# Designing a minibinder against an oomycete thioredoxin domain-containing protein

The target is a thioredoxin domain-containing protein from Oomycota.

Target sequence: MSLCVLNEPAPDMRLTDLETGEQKQLLDLVESSGKYTILTFYATWSKASEREVETMEIFSKDRHNKLLNFVLVNLDQNIGDTFAFLDTIVEHKIGDETIKGPRVCRYYGNGNEPTVLHYGAAEVPEPYGLQSVPHTVVIDPQGIVLRNGDNFHWDDIAALLRHRQEETDPTYFKKIMSWMLPPIAT

Starting binder: SLKLFRAYYGFRELFLVVIRKEAADAKEAGDKKKYRKSVADAKELAAWLERYRPILEKMEEEAQ

Structure prediction before any mutation:
């Protein structure tokens, strides 16, 4: 049965770093980042999953990313398929340069770019309500679930995070936004 | 796609806000090296946003 965890603490789970084999807890990654965590469960046989992973990789490689922490969890049963996917040579755009390297890569060029990390998990907690892939969860810096699965959409996440940043420092945030950019037409 | 580009653009707006806060904090702390780096990063990001804002606006008009 699918369960909704919105506005509740994110269920913890054990993750295995697919490059190093190191074990980590999801909530330790969330807390240590101090950022909003975008957690995506994917499988290599799903084209929609591949597109979602590519989107995460683009956002995570943005050297100006000070806000988002990306956690990508592979659910393939066939480890050979997993590593074929991770060993695929892709372009990494890091600052001014483009380099080519395997999808699982800890740094991209000059050493100050975000790292895209892929994990395995032996067990996904039932409260996530995982029915299909891709399945994306948004977790705030305090470990609270803001979006889960079907209510996650890329086009509303920037607005969601803007609103939460406004609540933290409304005067400063509004001042900065009003000086930089006119409102985008609806 | 428009939805993804709009999301990406929105995230970069938020990144700029955070980077400018870093610059302000560095100035207050007297950390000149971090201040200069944060200001340079903010300038680069602001220029990208200015370049792409009319493109995003045109894409949104054409999608209506």
């Amino acid at each position: 049965m699918s369960l909704c965890v919105l506005n509740e603490p994110a269920p913890d789970m054990r993750l295995t770093d697919l490059e190093t084999g190191e074990q980590k807890q999801l909530l330790d990654l969330v807390e240590s980042s101090g950022k909003y965590t975008i957690l995506t469960f994917y499988a290599t046989w799903s084209k929609a999953s591949e597109r979602e992973v590519e989107t995460m990789e683009i956002f995570s490689k943005d050297r100006h990313n000070k806000l988002l922490n990306f956690v990508l969890v592979n659910l393939d049963q066939n480890i050979g398929d997993t590593f074929a996917f991770l060993d695929t040579i892709v372009e990494h755009k890091i600052g001014d340069e483009t380099i080519k390297g395997p999808r699982v890569c800890r740094y991209y060029g000059n050493g100050n770019e975000p790292t895209v990390l892929h994990y395995g998990a032996a067990e996904v907690p039932e409260p996530y309500g995982l029915q299909s892939v891709p399945h994306t969860v948004v977790i705030d810096p305090q470990g609270i679930v803001l979006r889960n699965g079907d209510n996650f959409h890329w086009d509303d996440i920037a607005a969601l995070l803007r609103h939460r940043q406004e609540e933290t420092d409304p005067t400063y945030f509004k001042k900065i936004m009003s000086w930089m950019l006119p409102p985008i037409a609806t | 796609s428009l939805k993804l580009f709009r999301a990406y653009y929105g995230f970069r707006e938020l990144f700029l806000v955070v980077i400018r806060k870093e610059a302000a904090d560095a100035k207050e702390a007297g950390d000149k090296k971090k201040y200069r780096k944060s200001v340079a990063d903010a300038k680069e990001l602001a220029a990208w946003l200015e370049r792409y804002r009319p493109i995003l606006e045109k894409m949104e008009e054409e999608a209506q």

All structures and binding outcomes here are computational predictions, and none has been measured.

## The edge near target L181 and P182

The first variant carries Y9L in the binder's first helix, where Y9 has no steady contact with the target. Predicted affinity is essentially unchanged. Leucine finds no lasting partner either, which probably explains the tolerance, and the starting sequence remains the working design.

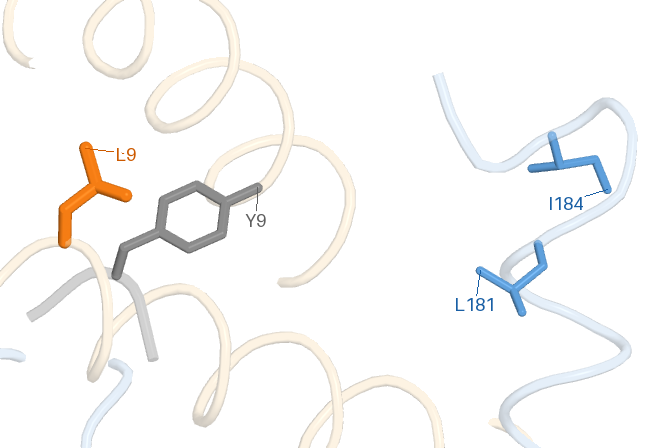
Binder substitution Y9L, with the old side chain in gray, the new one in orange and target residues L181 and I184 in blue. Only one of the repeated predictions is pictured each time, with dashes for its possible hydrogen bonds; the text counts only contacts that most of the models share.

In the second helix, R53M replaces an arginine that rests against target P182. The variant is about as likely to bind, by the model. Methionine gives up the contact, suggesting that it contributes little. R53 stays.

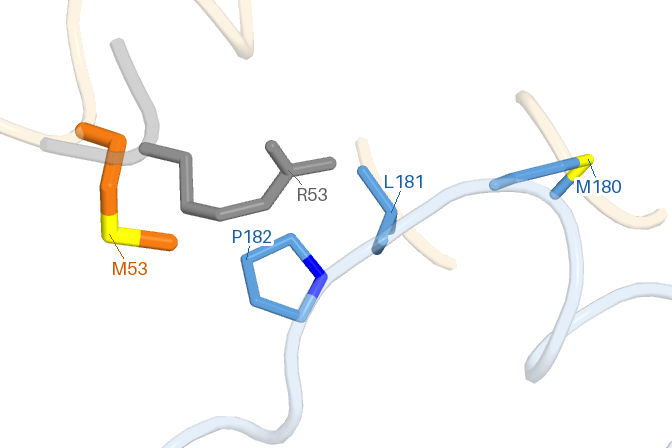
R53M with target M180, L181 and P182.

## The hydrophobic patch around target F59, L67 and A158

L14F enlarges a first-helix leucine that lies against target L67, L161, R162 and F173. There is no clear predicted gain or loss. Phenylalanine keeps these neighbors and reaches Q165, while binder E22 loses its salt bridge to target K66. The site seems to accept a ring without rewarding it, and L14 is retained.

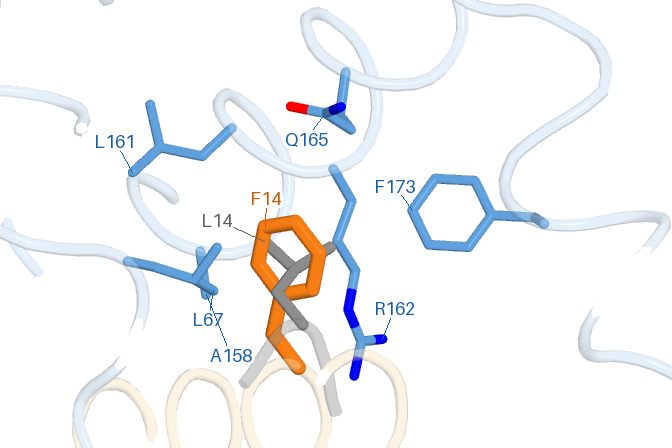
L14F among target L67, L161, R162, Q165 and F173.

One helical turn away, F11V shrinks a side chain that touches target F59, L68, W154, I157 and A158. Predicted affinity rises, and V11 enters the working design. Valine keeps only F59 and A158, but binder V18 now meets target L67. The smaller residue may let the helix settle more comfortably, so a longer reach need not mean a better fit.

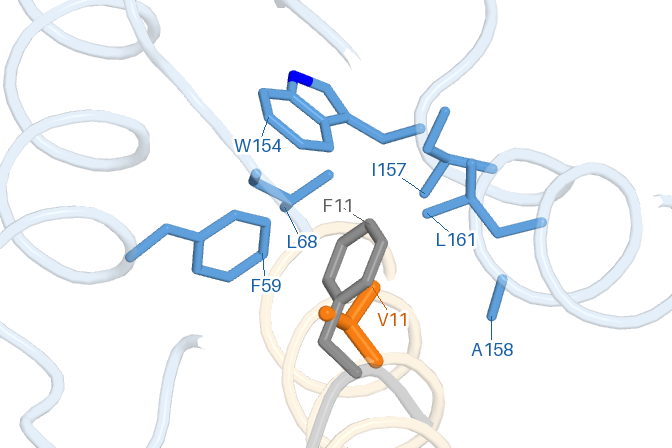
F11V among target F59, L68, W154, I157 and A158.

## The charge at target D62

Binder R12, on the first helix, forms a salt bridge with target D62. With R12Y, the design is expected to be a weaker binder. Tyrosine lies against F59 and D62 and hydrogen-bonds to D62. Nearby, binder Y8 gains target T55 but loses its own hydrogen bond to D62. A neutral donor appears to be an incomplete replacement for the charge pair.

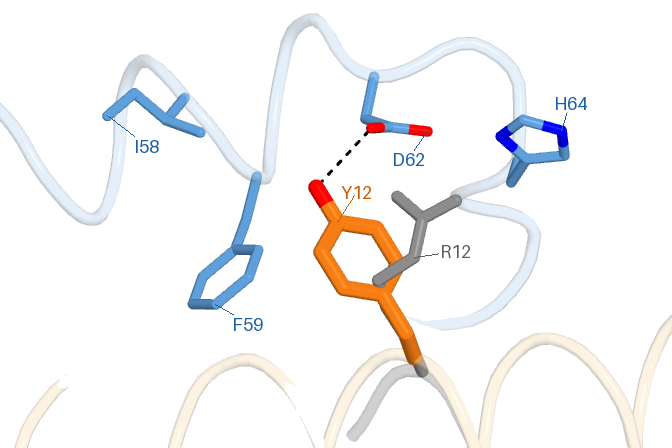
R12Y with target I58, F59, D62 and H64.

R12H exchanges the same salt-bridging arginine for histidine. The result is a predicted loss. Histidine touches and hydrogen-bonds to target D62, but it is shorter and usually uncharged, which probably lessens the attraction.

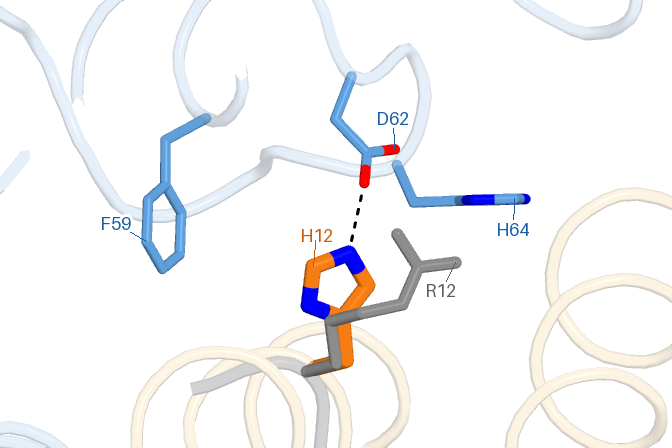
R12H with target F59, D62 and H64.

R12V puts a small, branched side chain in place of the arginine paired with target D62. By the model, this variant is far less likely to bind. It cannot be placed reliably on the target, so its contacts are unknown, though valine's inability to offer a charge or a side-chain hydrogen bond is a plausible cause. The working design keeps R12.

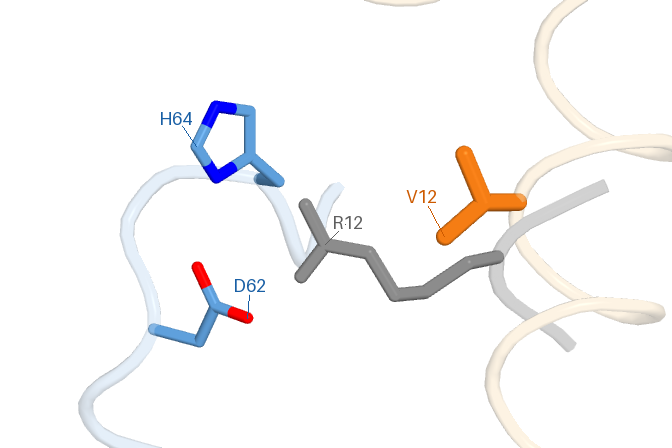
R12V with target D62 and H64.

## Between target F59 and A158

V11W swaps the valine touching target F59 and A158 for tryptophan. Predicted affinity falls sharply, and V11 stays. The indole contacts both residues as well as L68, F70, W154 and I157, so a lack of contact is not the explanation. Valine ranks above both phenylalanine and tryptophan here, suggesting that bulk crowds the site.

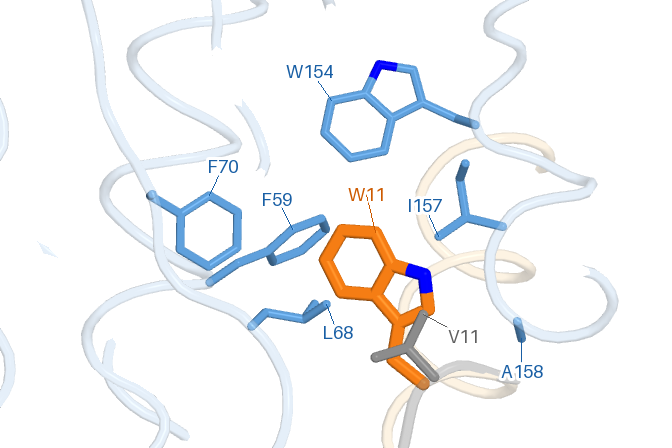
V11W among target F59, L68, F70, W154, I157 and A158.

## The flanks at target M180 and D96

R20K alters a first-helix arginine that only grazes target Y172, I176 and M180. Predicted affinity holds level. Lysine leans on M180 and preserves the positive charge, probably too modest a change to matter at the periphery. It is not carried forward.

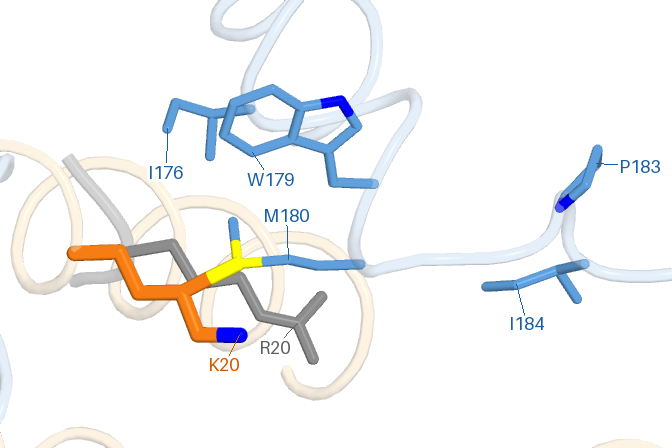
R20K with target I176, W179 and M180.

Y52H changes a second-helix tyrosine that has no consistent partner on the target. The variant is expected to be a stronger binder and becomes the working design. Histidine sits against the target loop at G95 and D96 and hydrogen-bonds to the D96 backbone. Elsewhere, binder L4 gains target F59, binder F5 meets target I94, and binder R12 adds a salt bridge to target E97, although binder A7 and D41 lose some packing. The compact, polar ring may help this stretch of the target nestle against both helices.

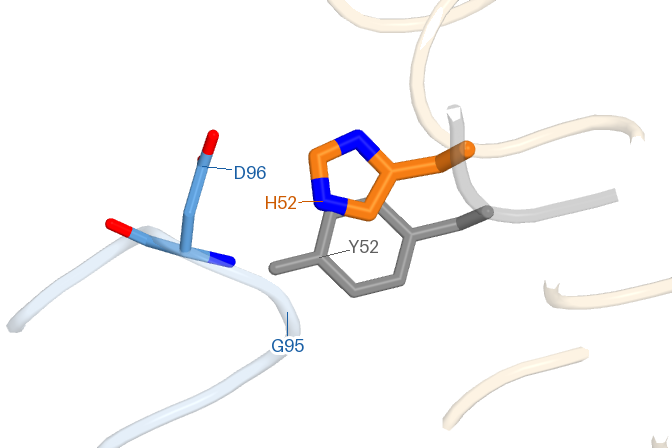
Y52H with target G95 and D96.

## Along the target surface from F59 to L67

L14Y replaces the leucine lodged among target L67, L161, R162 and F173. This brings a large predicted loss, so leucine is kept. Tyrosine holds on to L67 and R162 but loses L161 and F173. Since phenylalanine is tolerated in an earlier background, the likely problem is the hydroxyl, which adds length and is costly to bury among nonpolar groups.

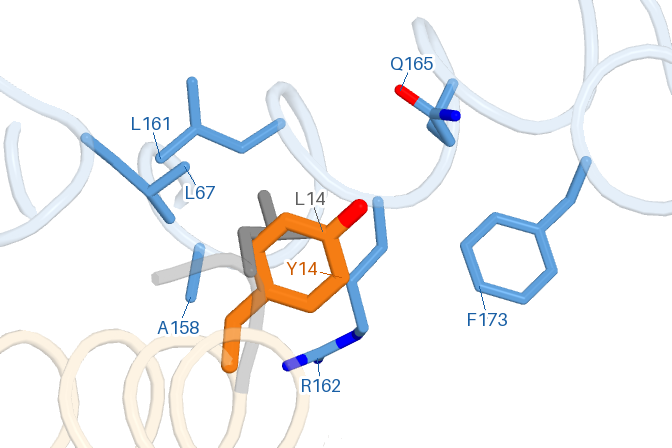
L14Y among target L67, L161, R162 and F173.

D41N removes the charge from a second-helix aspartate in light contact with target R63 and H64. Predicted affinity falls. Asparagine forms a hydrogen bond to H64, and some packing is gained elsewhere while binder V17 loses target M177, so the contacts give no clear explanation. A negative charge near R63 may be useful even without a steady salt bridge. D41 remains.

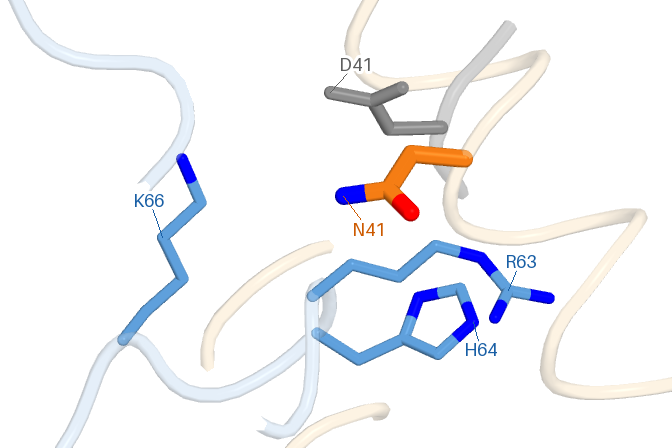
D41N with target R63, H64 and K66.

On the first helix, Y8K replaces a tyrosine that covers target I58, F59, D62 and I94 and hydrogen-bonds to D62. The variant is expected to bind about equally well. Lysine touches only F59, and the salt bridge between binder R12 and target E97 disappears. New packing of binder L4 and A7 against target W154 may compensate. Y8 stays in the working design.

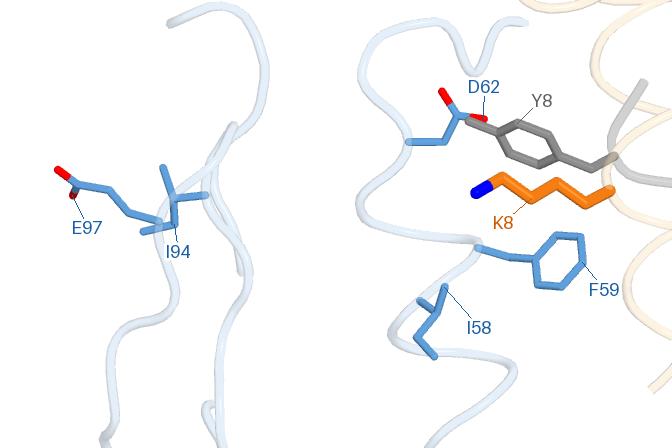
Y8K with target I58, F59, D62, I94 and E97.

F15Y adds a hydroxyl to the first-helix ring lying along target loop residues D62, H64, N65, K66 and L67. The outcome is a predicted gain, and the substitution is carried forward. Tyrosine keeps the contacts from H64 to L67 and hydrogen-bonds to N65. Binder L14 also gains target M177, while binder Y8 loses its hydrogen bond to target D62. This largely polar loop probably suits a ring that can both pack and hydrogen-bond.

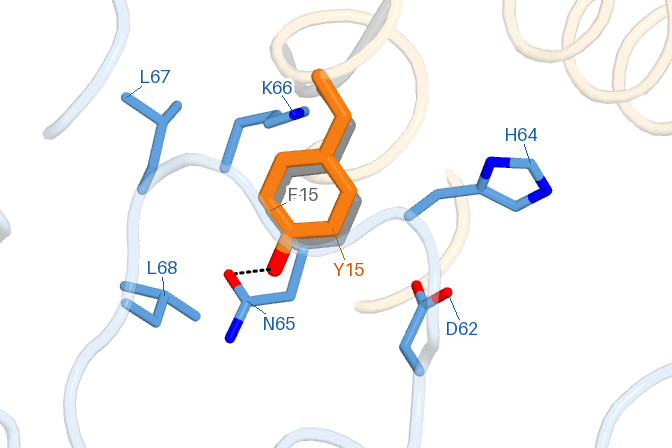
F15Y with target D62, H64, N65, K66 and L67.

## The acidic pair, target D62 and E97

R12S shortens the arginine that now bridges target D62 and E97. The design is expected to be a much weaker binder, and R12 is retained. Serine has no stable contact with the target, presumably lacking both the reach and the charge. Across this position, residues that keep a hydrogen bond to D62 appear to soften the loss, but none of the replacements matches arginine.

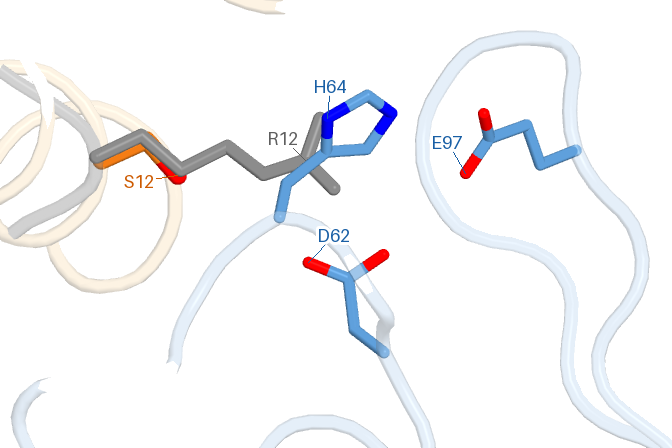
R12S with target D62, H64 and E97.

## The whole interface

The best design in the series combines F11V, F15Y and Y52H. Its predicted affinity is far above that of the starting binder, and its interface is modelled with confidence.

Final binder: SLKLFRAYYGVRELYLVVIRKEAADAKEAGDKKKYRKSVADAKELAAWLERHRPILEKMEEEAQ

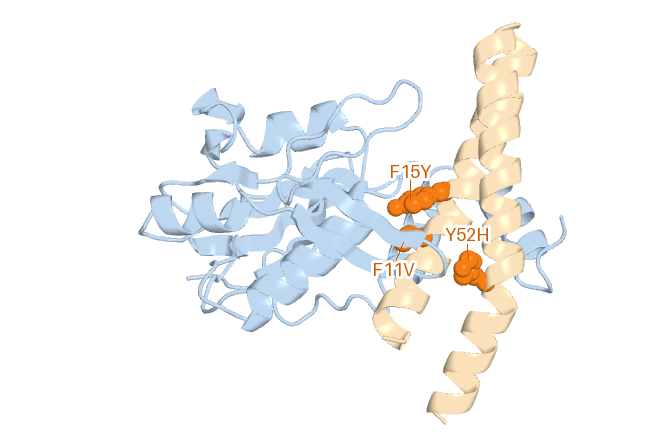
The final complex, with the target in pale blue, the binder in pale orange and the side chains that differ from the start as orange spheres.

The predictions favor a first helix that pairs modestly sized hydrophobic residues with well-placed polar ones. On the binder, that means a small valine at position 11 against target F59 and A158, a nonpolar residue such as leucine at 14 against L67 and L161, arginine at 12 to reach D62 and E97, and tyrosine at 15 to hydrogen-bond with N65. On the second helix, they favor histidine at 52 against the target's G95–D96 loop and aspartate over asparagine at 41.

Binder positions 8, 9, 20 and 53 each tolerate the one substitution tried. The changes to avoid, by the model, are a bulky aromatic at 11, tyrosine at 14, and removal of the charge at 12 or 41.